Side-chain replacements in an antibody Fv modelled against an HPt domain-containing protein

The target is an HPt domain-containing protein from Spirochaetota.

Target sequence: MDANDIFKGMEGIRKEYLINILEQGEKIKTLFLDGNIQNHLPEIRTFAHQISGSGSSYGFEFITEAGRSISSGVKNEEYQDTLKIIQNLLVKIKETVKTL

Starting Fv, numbered sequentially along each chain: VH: EVQLLESGGGLVQPGGSLRLSCAASGFTDDVYYLSWVRQAPGKGLEWVSAISVYLGSIYYADSVKGRFTISRDNSKNTLYLQMNSLRAEDTAVYYCARQTISTFFSFDLWGRGTLVTVSS VL: QSVLTQPPSVSAAPGQKVTISCSGSSSIIGFLEISWYQQLPGTAPKLLIYDNDERPSGIPDRFSGSKSGTSATLGITGLQTGDEADYYCGTNGGAPGHVVFGGGTKLTVL

Predicted complex (target, then binder):
Amino acid sequence: MDANDIFKGMEGIRKEYLINILEQGEKIKTLFLDGNIQNHLPEIRTFAHQISGSGSSYGFEFITEAGRSISSGVKNEEYQDTLKIIQNLLVKIKETVKTL
Amino acid sequence: EVQLLESGGGLVQPGGSLRLSCAASGFTDDVYYLSWVRQAPGKGLEWVSAISVYLGSIYYADSVKGRFTISRDNSKNTLYLQMNSLRAEDTAVYYCARQTISTFFSFDLWGRGTLVTVSS
Amino acid sequence: QSVLTQPPSVSAAPGQKVTISCSGSSSIIGFLEISWYQQLPGTAPKLLIYDNDERPSGIPDRFSGSKSGTSATLGITGLQTGDEADYYCGTNGGAPGHVVFGGGTKLTVL
């Protein structure tokens, strides 16, 4: 097994992680636009917890930081600011996937 | 050359079944969904179903949940739509379409479509 | 109950400019990416604009996209008779891969 095979395997795992977070995050973003955000808070909190616990492990500190900011924004009922954080996160994920 | 080619459309009675196929060829490595989008005669576009080729995740429009099943044969790079319990309102041209991350999951490639007519 | 609303038709003369609107809530227009599709008579749709204002390769720069407030706009300059088509806007429908389309706008070049 040469170094190129190892790097391809690790890039594939990191790319899969990013795409999974992107899919979840796009759904979460639209939940904020639903007029009944209170019905979606558990799902949004779960998302924030999952990405804050995993981003750094895959080498994506910006994902961990976004997860903490989303959690804080939901707790403090700062929904418009939190939606902007989610939008910026998803844009950066899309850009990062293109480089891999 | 990158192409999508649908087949399997035809005339079927209400309550019947039909299976659509979409052969995909020439794709490079990119993050994408394969989707079915339909267009009733004289009407607009309606998304039906998608599969994430990278993750295998599957999604349906509410109007078809429980009646339609999307699937993919990875070895043949072929997308399927199994349509059961067909209704008159399912009459449409069915397009196979691709959504890549490069175009922010817009429908950047479309097949020619295949016509499904549900009529007594 | 369309999420995105388009005028049913617009018209303009060859060589002129036309705009096609796609109206939605300020939240949808402000935070979701808008795409535009052209469907020539008897053919499949084709992507014209993605991510509000980006053109895929092969789409000439006389097609442009923009958005502001509650509306997204497709602009077409230097109109040609070959531009007669139906035009659809689309946006994220809440599930991965899900796109919600506007009702479509028929462009006539007179």

All structures and binding effects described here are computational predictions, not measurements.

Carrying light-chain N92L, the Fv is predicted to bind far worse than the starting design, which serves as the reference until a variant improves on it. In the reference, this CDR-L3 asparagine forms a hydrogen bond with target E26. Leucine is similar in size but has no polar group to offer a carboxylate, which may contribute to the loss. The variant cannot be placed reliably on the target, so its contacts are unknown, and it is dropped.

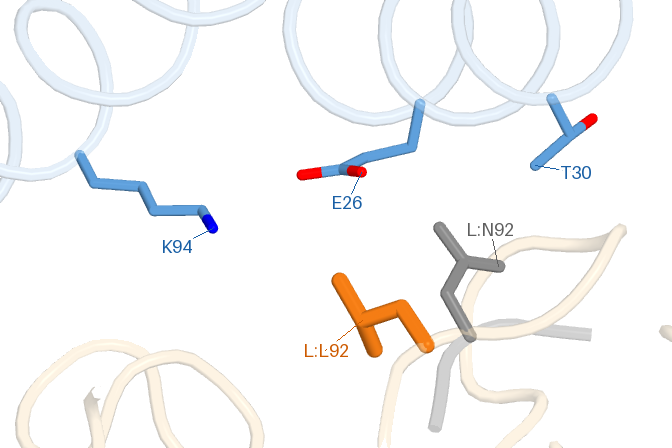
Light-chain N92L, with the old side chain in gray, the new one in orange and target E26, T30 and K94 in blue. Only one of the repeated predictions is pictured each time, with dashes for its possible hydrogen bonds; the text goes by what most predictions agree on, which may be fewer bonds.

The light-chain P96T variant likely binds far more loosely than the reference. The proline, also in CDR-L3, rests against target E23, whereas the threonine variant has no dependable binding geometry. Because proline restricts the backbone, the replacement may disturb the shape of the loop as well as the local packing. Proline is retained.

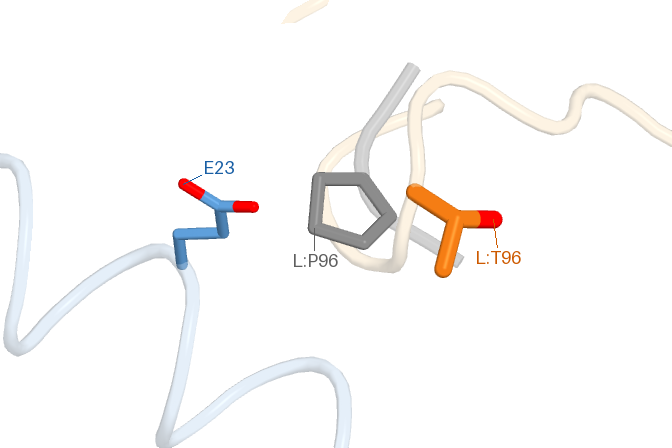
Light-chain P96T beside target E23.

Heavy-chain Y33F, S102T and F105M with light-chain L32Y give a variant that is probably a far weaker binder than the reference. In the reference, heavy-chain Y33 in CDR-H1 lies against target E23 and hydrogen-bonds to it, while in CDR-H3, S102 grazes target K98 and F105 contacts target L22. Light-chain L32 in CDR-L1 meets target K29 and L33. Loss of the tyrosine hydroxyl is one plausible cause, but no reliable complex emerges and the four effects cannot be separated. None of the replacements is kept.

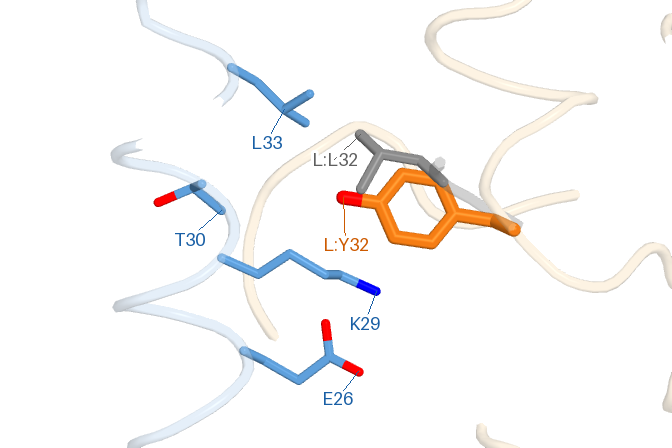
Light-chain L32Y with target E26, K29, T30 and L33.

Within the heavy chain, Y54R sharply decreases predicted affinity for the target. This CDR-H2 tyrosine lies across target K15, E16 and I19 in the reference. Arginine could in principle pair with E16, but it also brings positive charge toward K15 and gives up the aromatic ring. The variant's position on the target is uncertain, so a preference for the ring is only an inference. The reference stands.

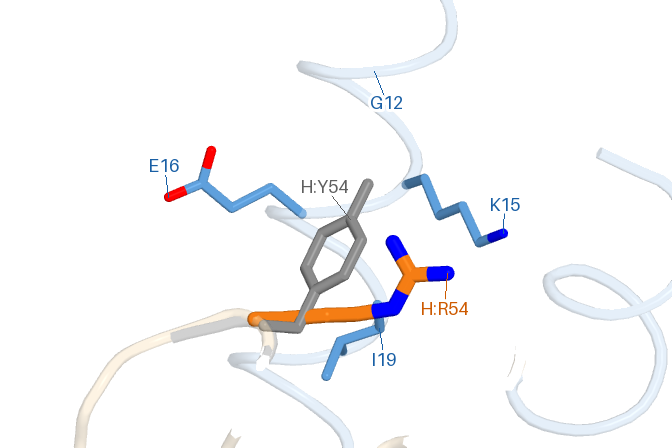
Heavy-chain Y54R, laid onto the reference pose, with target G12, K15, E16 and I19.

With heavy-chain Y54S, S57Y and F104L and light-chain G94L, the modelled interaction is severely undermined. Serine removes the ring that covers target K15, E16 and I19, and leucine replaces the CDR-H3 ring that leans on target K94. The other replacements add bulk where contact is marginal: heavy-chain S57 near target E23, and light-chain G94 near target K27 and T30. Lost packing and crowding are both possible, and there is no trustworthy structure to distinguish them. The set is discarded.

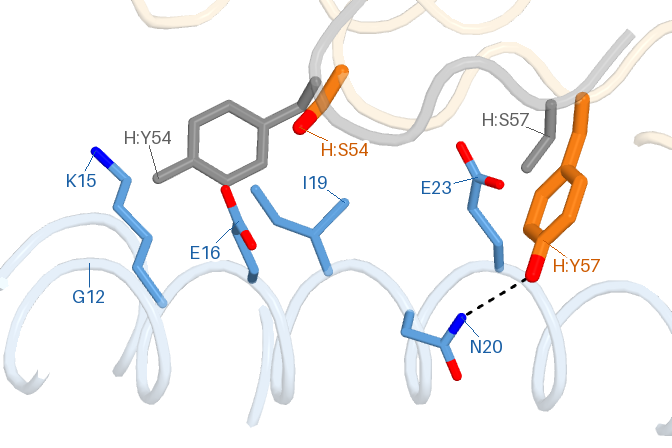
Heavy-chain Y54S and S57Y with target K15, E16, I19, N20 and E23.

Relative to the reference, heavy-chain Y59R makes the predicted interaction much weaker. The CDR-H2 tyrosine hydrogen-bonds to target E23. Arginine might seem a natural partner for a glutamate, yet the variant settles into no well-defined complex. This suggests that the reach and orientation of the donor matter more here than opposite charge. Tyrosine stays.

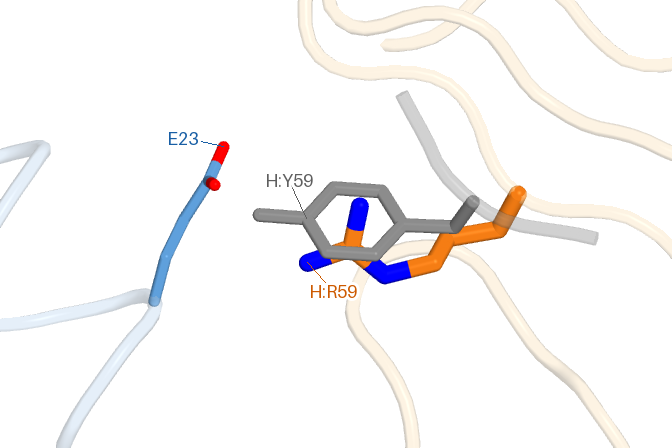
Heavy-chain Y59R beside target E23.

Carrying heavy-chain Y33H and Y54R and light-chain I28S and G94N, the Fv is expected to bind far worse than the reference. Histidine is shorter than the tyrosine that reaches target E23, and arginine again replaces the ring over target K15, E16 and I19. In the reference, light-chain I28 only brushes target L33, as light-chain G94 does target K27 and T30. The new contacts cannot be assigned. Heavy-chain Y54R is strongly unfavorable alone and could account for the result, so little is learned about the other three replacements. All four are dropped.

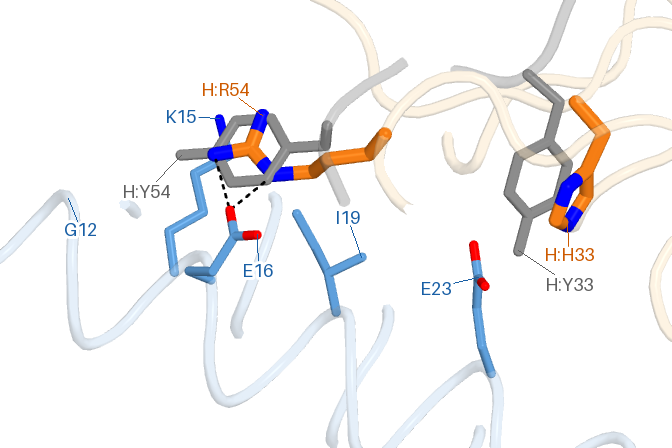
Heavy-chain Y54R and Y33H with target G12, K15, E16, I19 and E23.

The heavy-chain S52N variant likely binds far more tightly than the reference. At this CDR-H2 position, serine and asparagine both hydrogen-bond to target E23, and the new contacts appear elsewhere. Heavy-chain Y59 now presses against E23, while light-chain F31 gains contact with target L33 and a backbone hydrogen bond with target Q87. The longer amide side chain may meet the glutamate at a distance that lets both chains seat better. This variant becomes the reference.

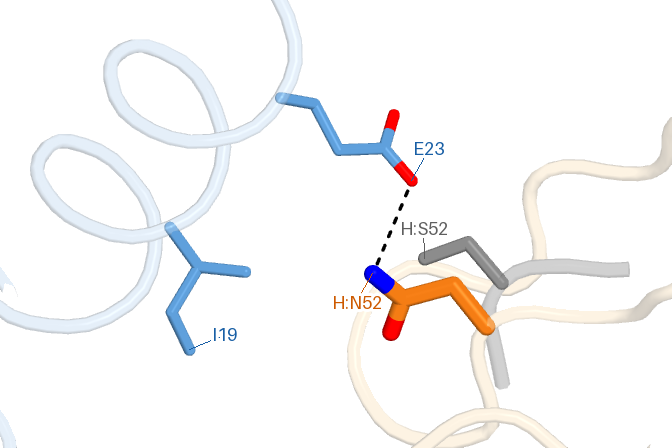
Heavy-chain S52N with target I19 and E23.

Adding heavy-chain T100S and light-chain I28N, G30E and E54Q probably tightens binding relative to the new reference. Only light-chain position 28, in CDR-L1, engages the target directly: asparagine sits against target L33, which isoleucine scarcely reaches. The other three positions make no persistent contact before or after.

Elsewhere, heavy-chain V31 gains contact with target V97, and heavy-chain Y59 with target K27. The backbone hydrogen bond of light-chain F31 moves from target Q87 to K29. Light-chain L32 leaves target L33, and light-chain E33 loses its salt bridge with target K29. This looks like a modest reseating of the Fv, for which no single replacement can be credited. All four are carried forward into the reference.

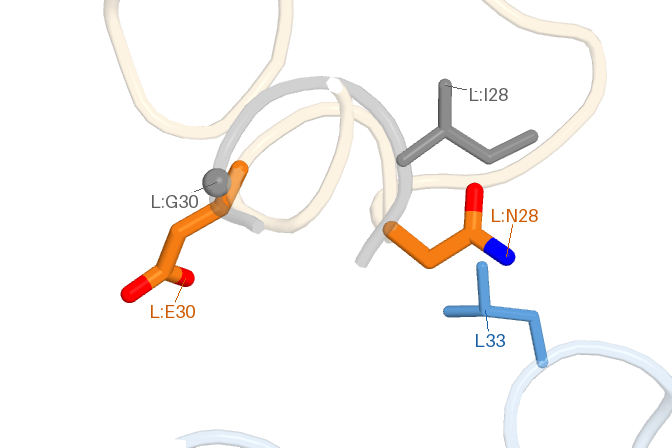
Light-chain I28N and G30E with target L33, the earlier Fv laid onto the new pose.

In the heavy chain, F105S lowers the computed affinity. The CDR-H3 phenylalanine contacts target L22, whereas serine makes no lasting contact with the target. Heavy-chain L55, Y59 and I101 also lose their packing against target E23, K27 and K94, respectively. The light chain recovers its earlier contacts with target Q87, L33 and K29, but these apparently do not compensate. A large nonpolar side chain at L22 probably helps hold the heavy chain in place, and phenylalanine is kept.

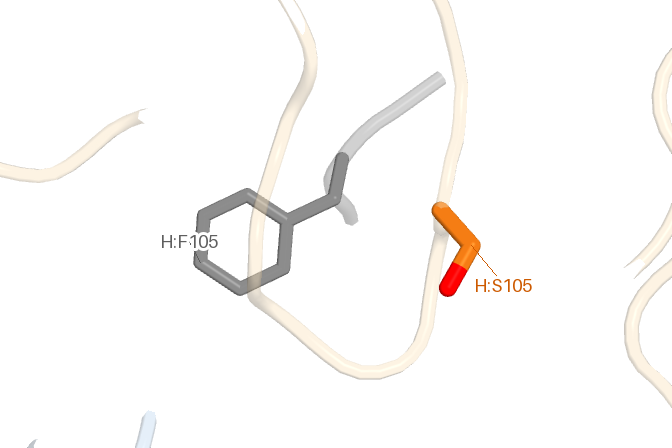
Heavy-chain F105S, the earlier Fv laid onto the new pose, with no target residue near enough to be drawn.

With light-chain F31S, the predicted interaction is weakened. In the reference, this CDR-L1 phenylalanine lies against target L83 and K84 and has a backbone hydrogen bond with target K29. Serine keeps L83 but loses K84, and the backbone bond switches to target Q87. Light-chain E33 trades a salt bridge with target K94 for one with K29, and light-chain L32 regains target L33. Heavy-chain Y59 and I101 lose contact with target K27 and K98, respectively. The ring seems to be needed to span L83 and K84, and the reference is unchanged.

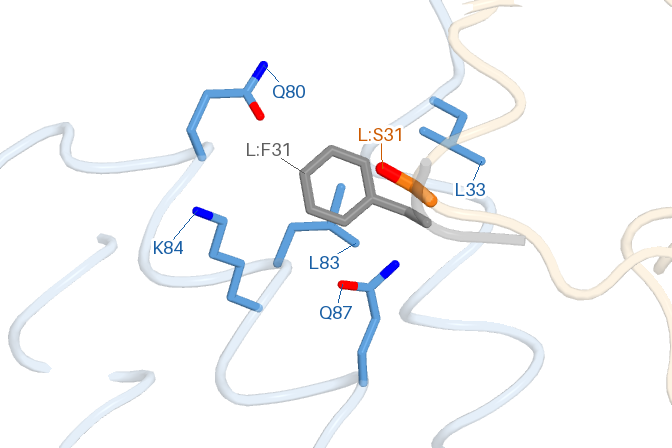
Light-chain F31S with target L33, Q80, L83, K84 and Q87.

Relative to the reference, heavy-chain Y33I, I101V and F104L with light-chain N92Y make the modelled interaction far weaker. Isoleucine cannot reproduce the hydrogen bond from heavy-chain Y33 to target E23. In CDR-H3, valine shortens the side chain that meets target K94, V97 and K98, and leucine removes a ring from K94. A bulky tyrosine also replaces the light-chain asparagine bonded to target E26. Any of these could contribute, but the variant yields no credible bound arrangement to examine, and it is set aside.

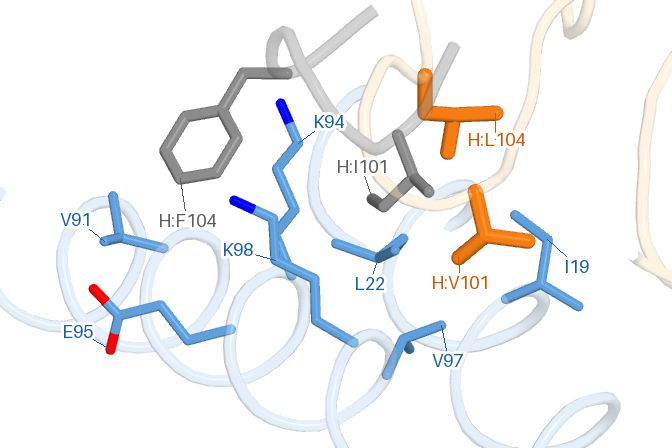
Heavy-chain I101V and F104L with target I19, L22, V91, K94, E95, V97 and K98.

Carrying light-chain F31L, the Fv is predicted to bind worse than the reference. Like serine, leucine keeps target L83, loses K84 and shifts the backbone hydrogen bond from target K29 to Q87. Light-chain E33 again exchanges target K94 for K29, light-chain L32 regains target L33, and heavy-chain I101 loses target K98. Since a polar and an aliphatic replacement behave alike, hydrophobicity alone appears insufficient, and the reach of the flat ring probably matters. Phenylalanine remains.

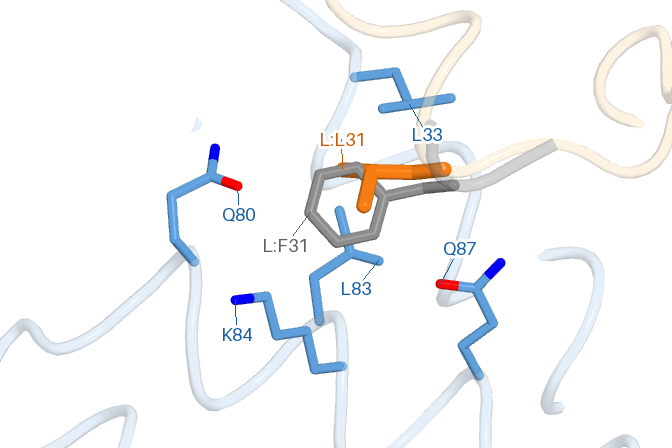
Light-chain F31L with target L33, Q80, L83, K84 and Q87.

The light-chain G93Y variant is likely a tighter binder than the reference. Glycine at this CDR-L3 position has no stable contact with the target. Tyrosine lies against target T30 and L33 and hydrogen-bonds to target D34, a patch that appears well suited to a ring tipped with a hydroxyl. Light-chain G94 gains a backbone hydrogen bond with T30, and light-chain E33 recovers its salt bridge with target K29 while no longer sitting near the like-charged target E26.

The hydrogen bond from light-chain N92 to E26 disappears. That bond is thus dispensable in this setting, and the earlier N92L result may also reflect burial of a charge or a change in loop shape. G93Y joins the reference.

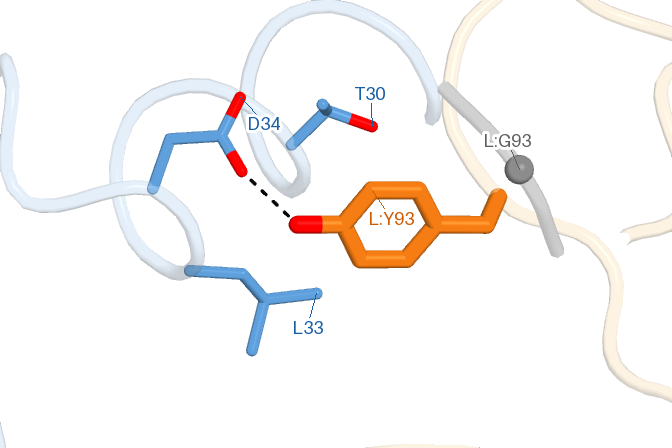
Light-chain G93Y with target T30, L33 and D34.

Heavy-chain L55V gives binding that is probably indistinguishable from that of the reference. The CDR-H2 leucine touches target I19, N20 and E23, whereas valine touches target E16 and I19, and heavy-chain V31 gains contact with target K15. Both aliphatic side chains cover I19, which may explain the tolerance. With no clear gain, leucine is retained.

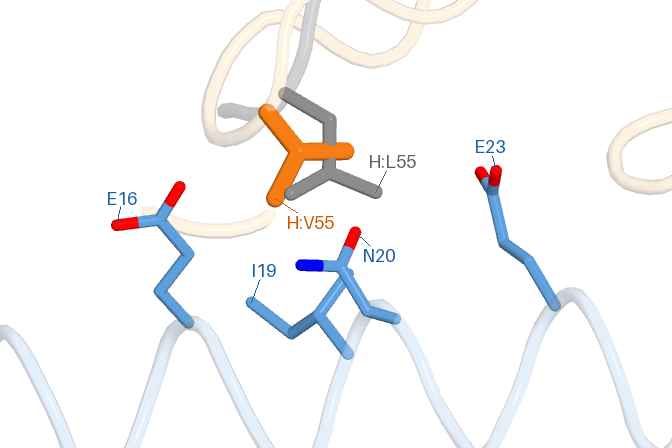
Heavy-chain L55V with target E16, I19, N20 and E23.

The best design overall carries heavy-chain S52N and T100S and light-chain I28N, G30E, E54Q and G93Y. Its interface is modelled with confidence, and it is predicted to bind far better than the starting Fv.

Final Fv: VH: EVQLLESGGGLVQPGGSLRLSCAASGFTDDVYYLSWVRQAPGKGLEWVSAINVYLGSIYYADSVKGRFTISRDNSKNTLYLQMNSLRAEDTAVYYCARQSISTFFSFDLWGRGTLVTVSS VL: QSVLTQPPSVSAAPGQKVTISCSGSSSNIEFLEISWYQQLPGTAPKLLIYDNDQRPSGIPDRFSGSKSGTSATLGITGLQTGDEADYYCGTNYGAPGHVVFGGGTKLTVL

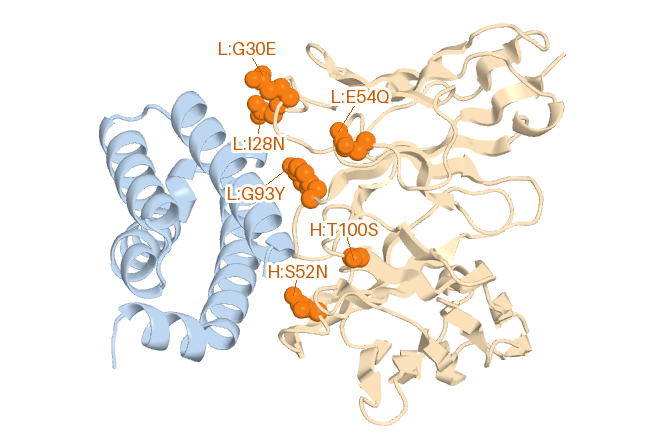
The final complex, with the target in pale blue, the Fv in pale orange and the side chains that differ from the start as orange spheres.

The predictions favor a binder that surrounds target E23 with neutral hydrogen-bond donors, here heavy-chain Y33, N52, S57 and Y59, with asparagine much preferred to serine at position 52. Nearby, target K15, E16 and I19 suit an aromatic ring at heavy-chain position 54, while either leucine or valine serves at position 55. In CDR-H3, large nonpolar side chains are favored: F105 against target L22, and I101 and F104 along target K94 and K98, although these last two are altered only in combined variants.

On the light chain, the predictions favor phenylalanine at position 31 over target L83 and K84, tyrosine at 93 against target T30, L33 and D34, and retention of N92 and P96. Acidic side chains supply the modelled salt bridges, from light-chain E33 to target K29 and K94 and from heavy-chain D30 to target K15, though neither position is varied. The replacements to avoid are arginine at heavy-chain 54 or 59, despite the neighboring target glutamates, smaller side chains in place of heavy-chain F105 or light-chain F31, and leucine at light-chain 92 or threonine at light-chain 96.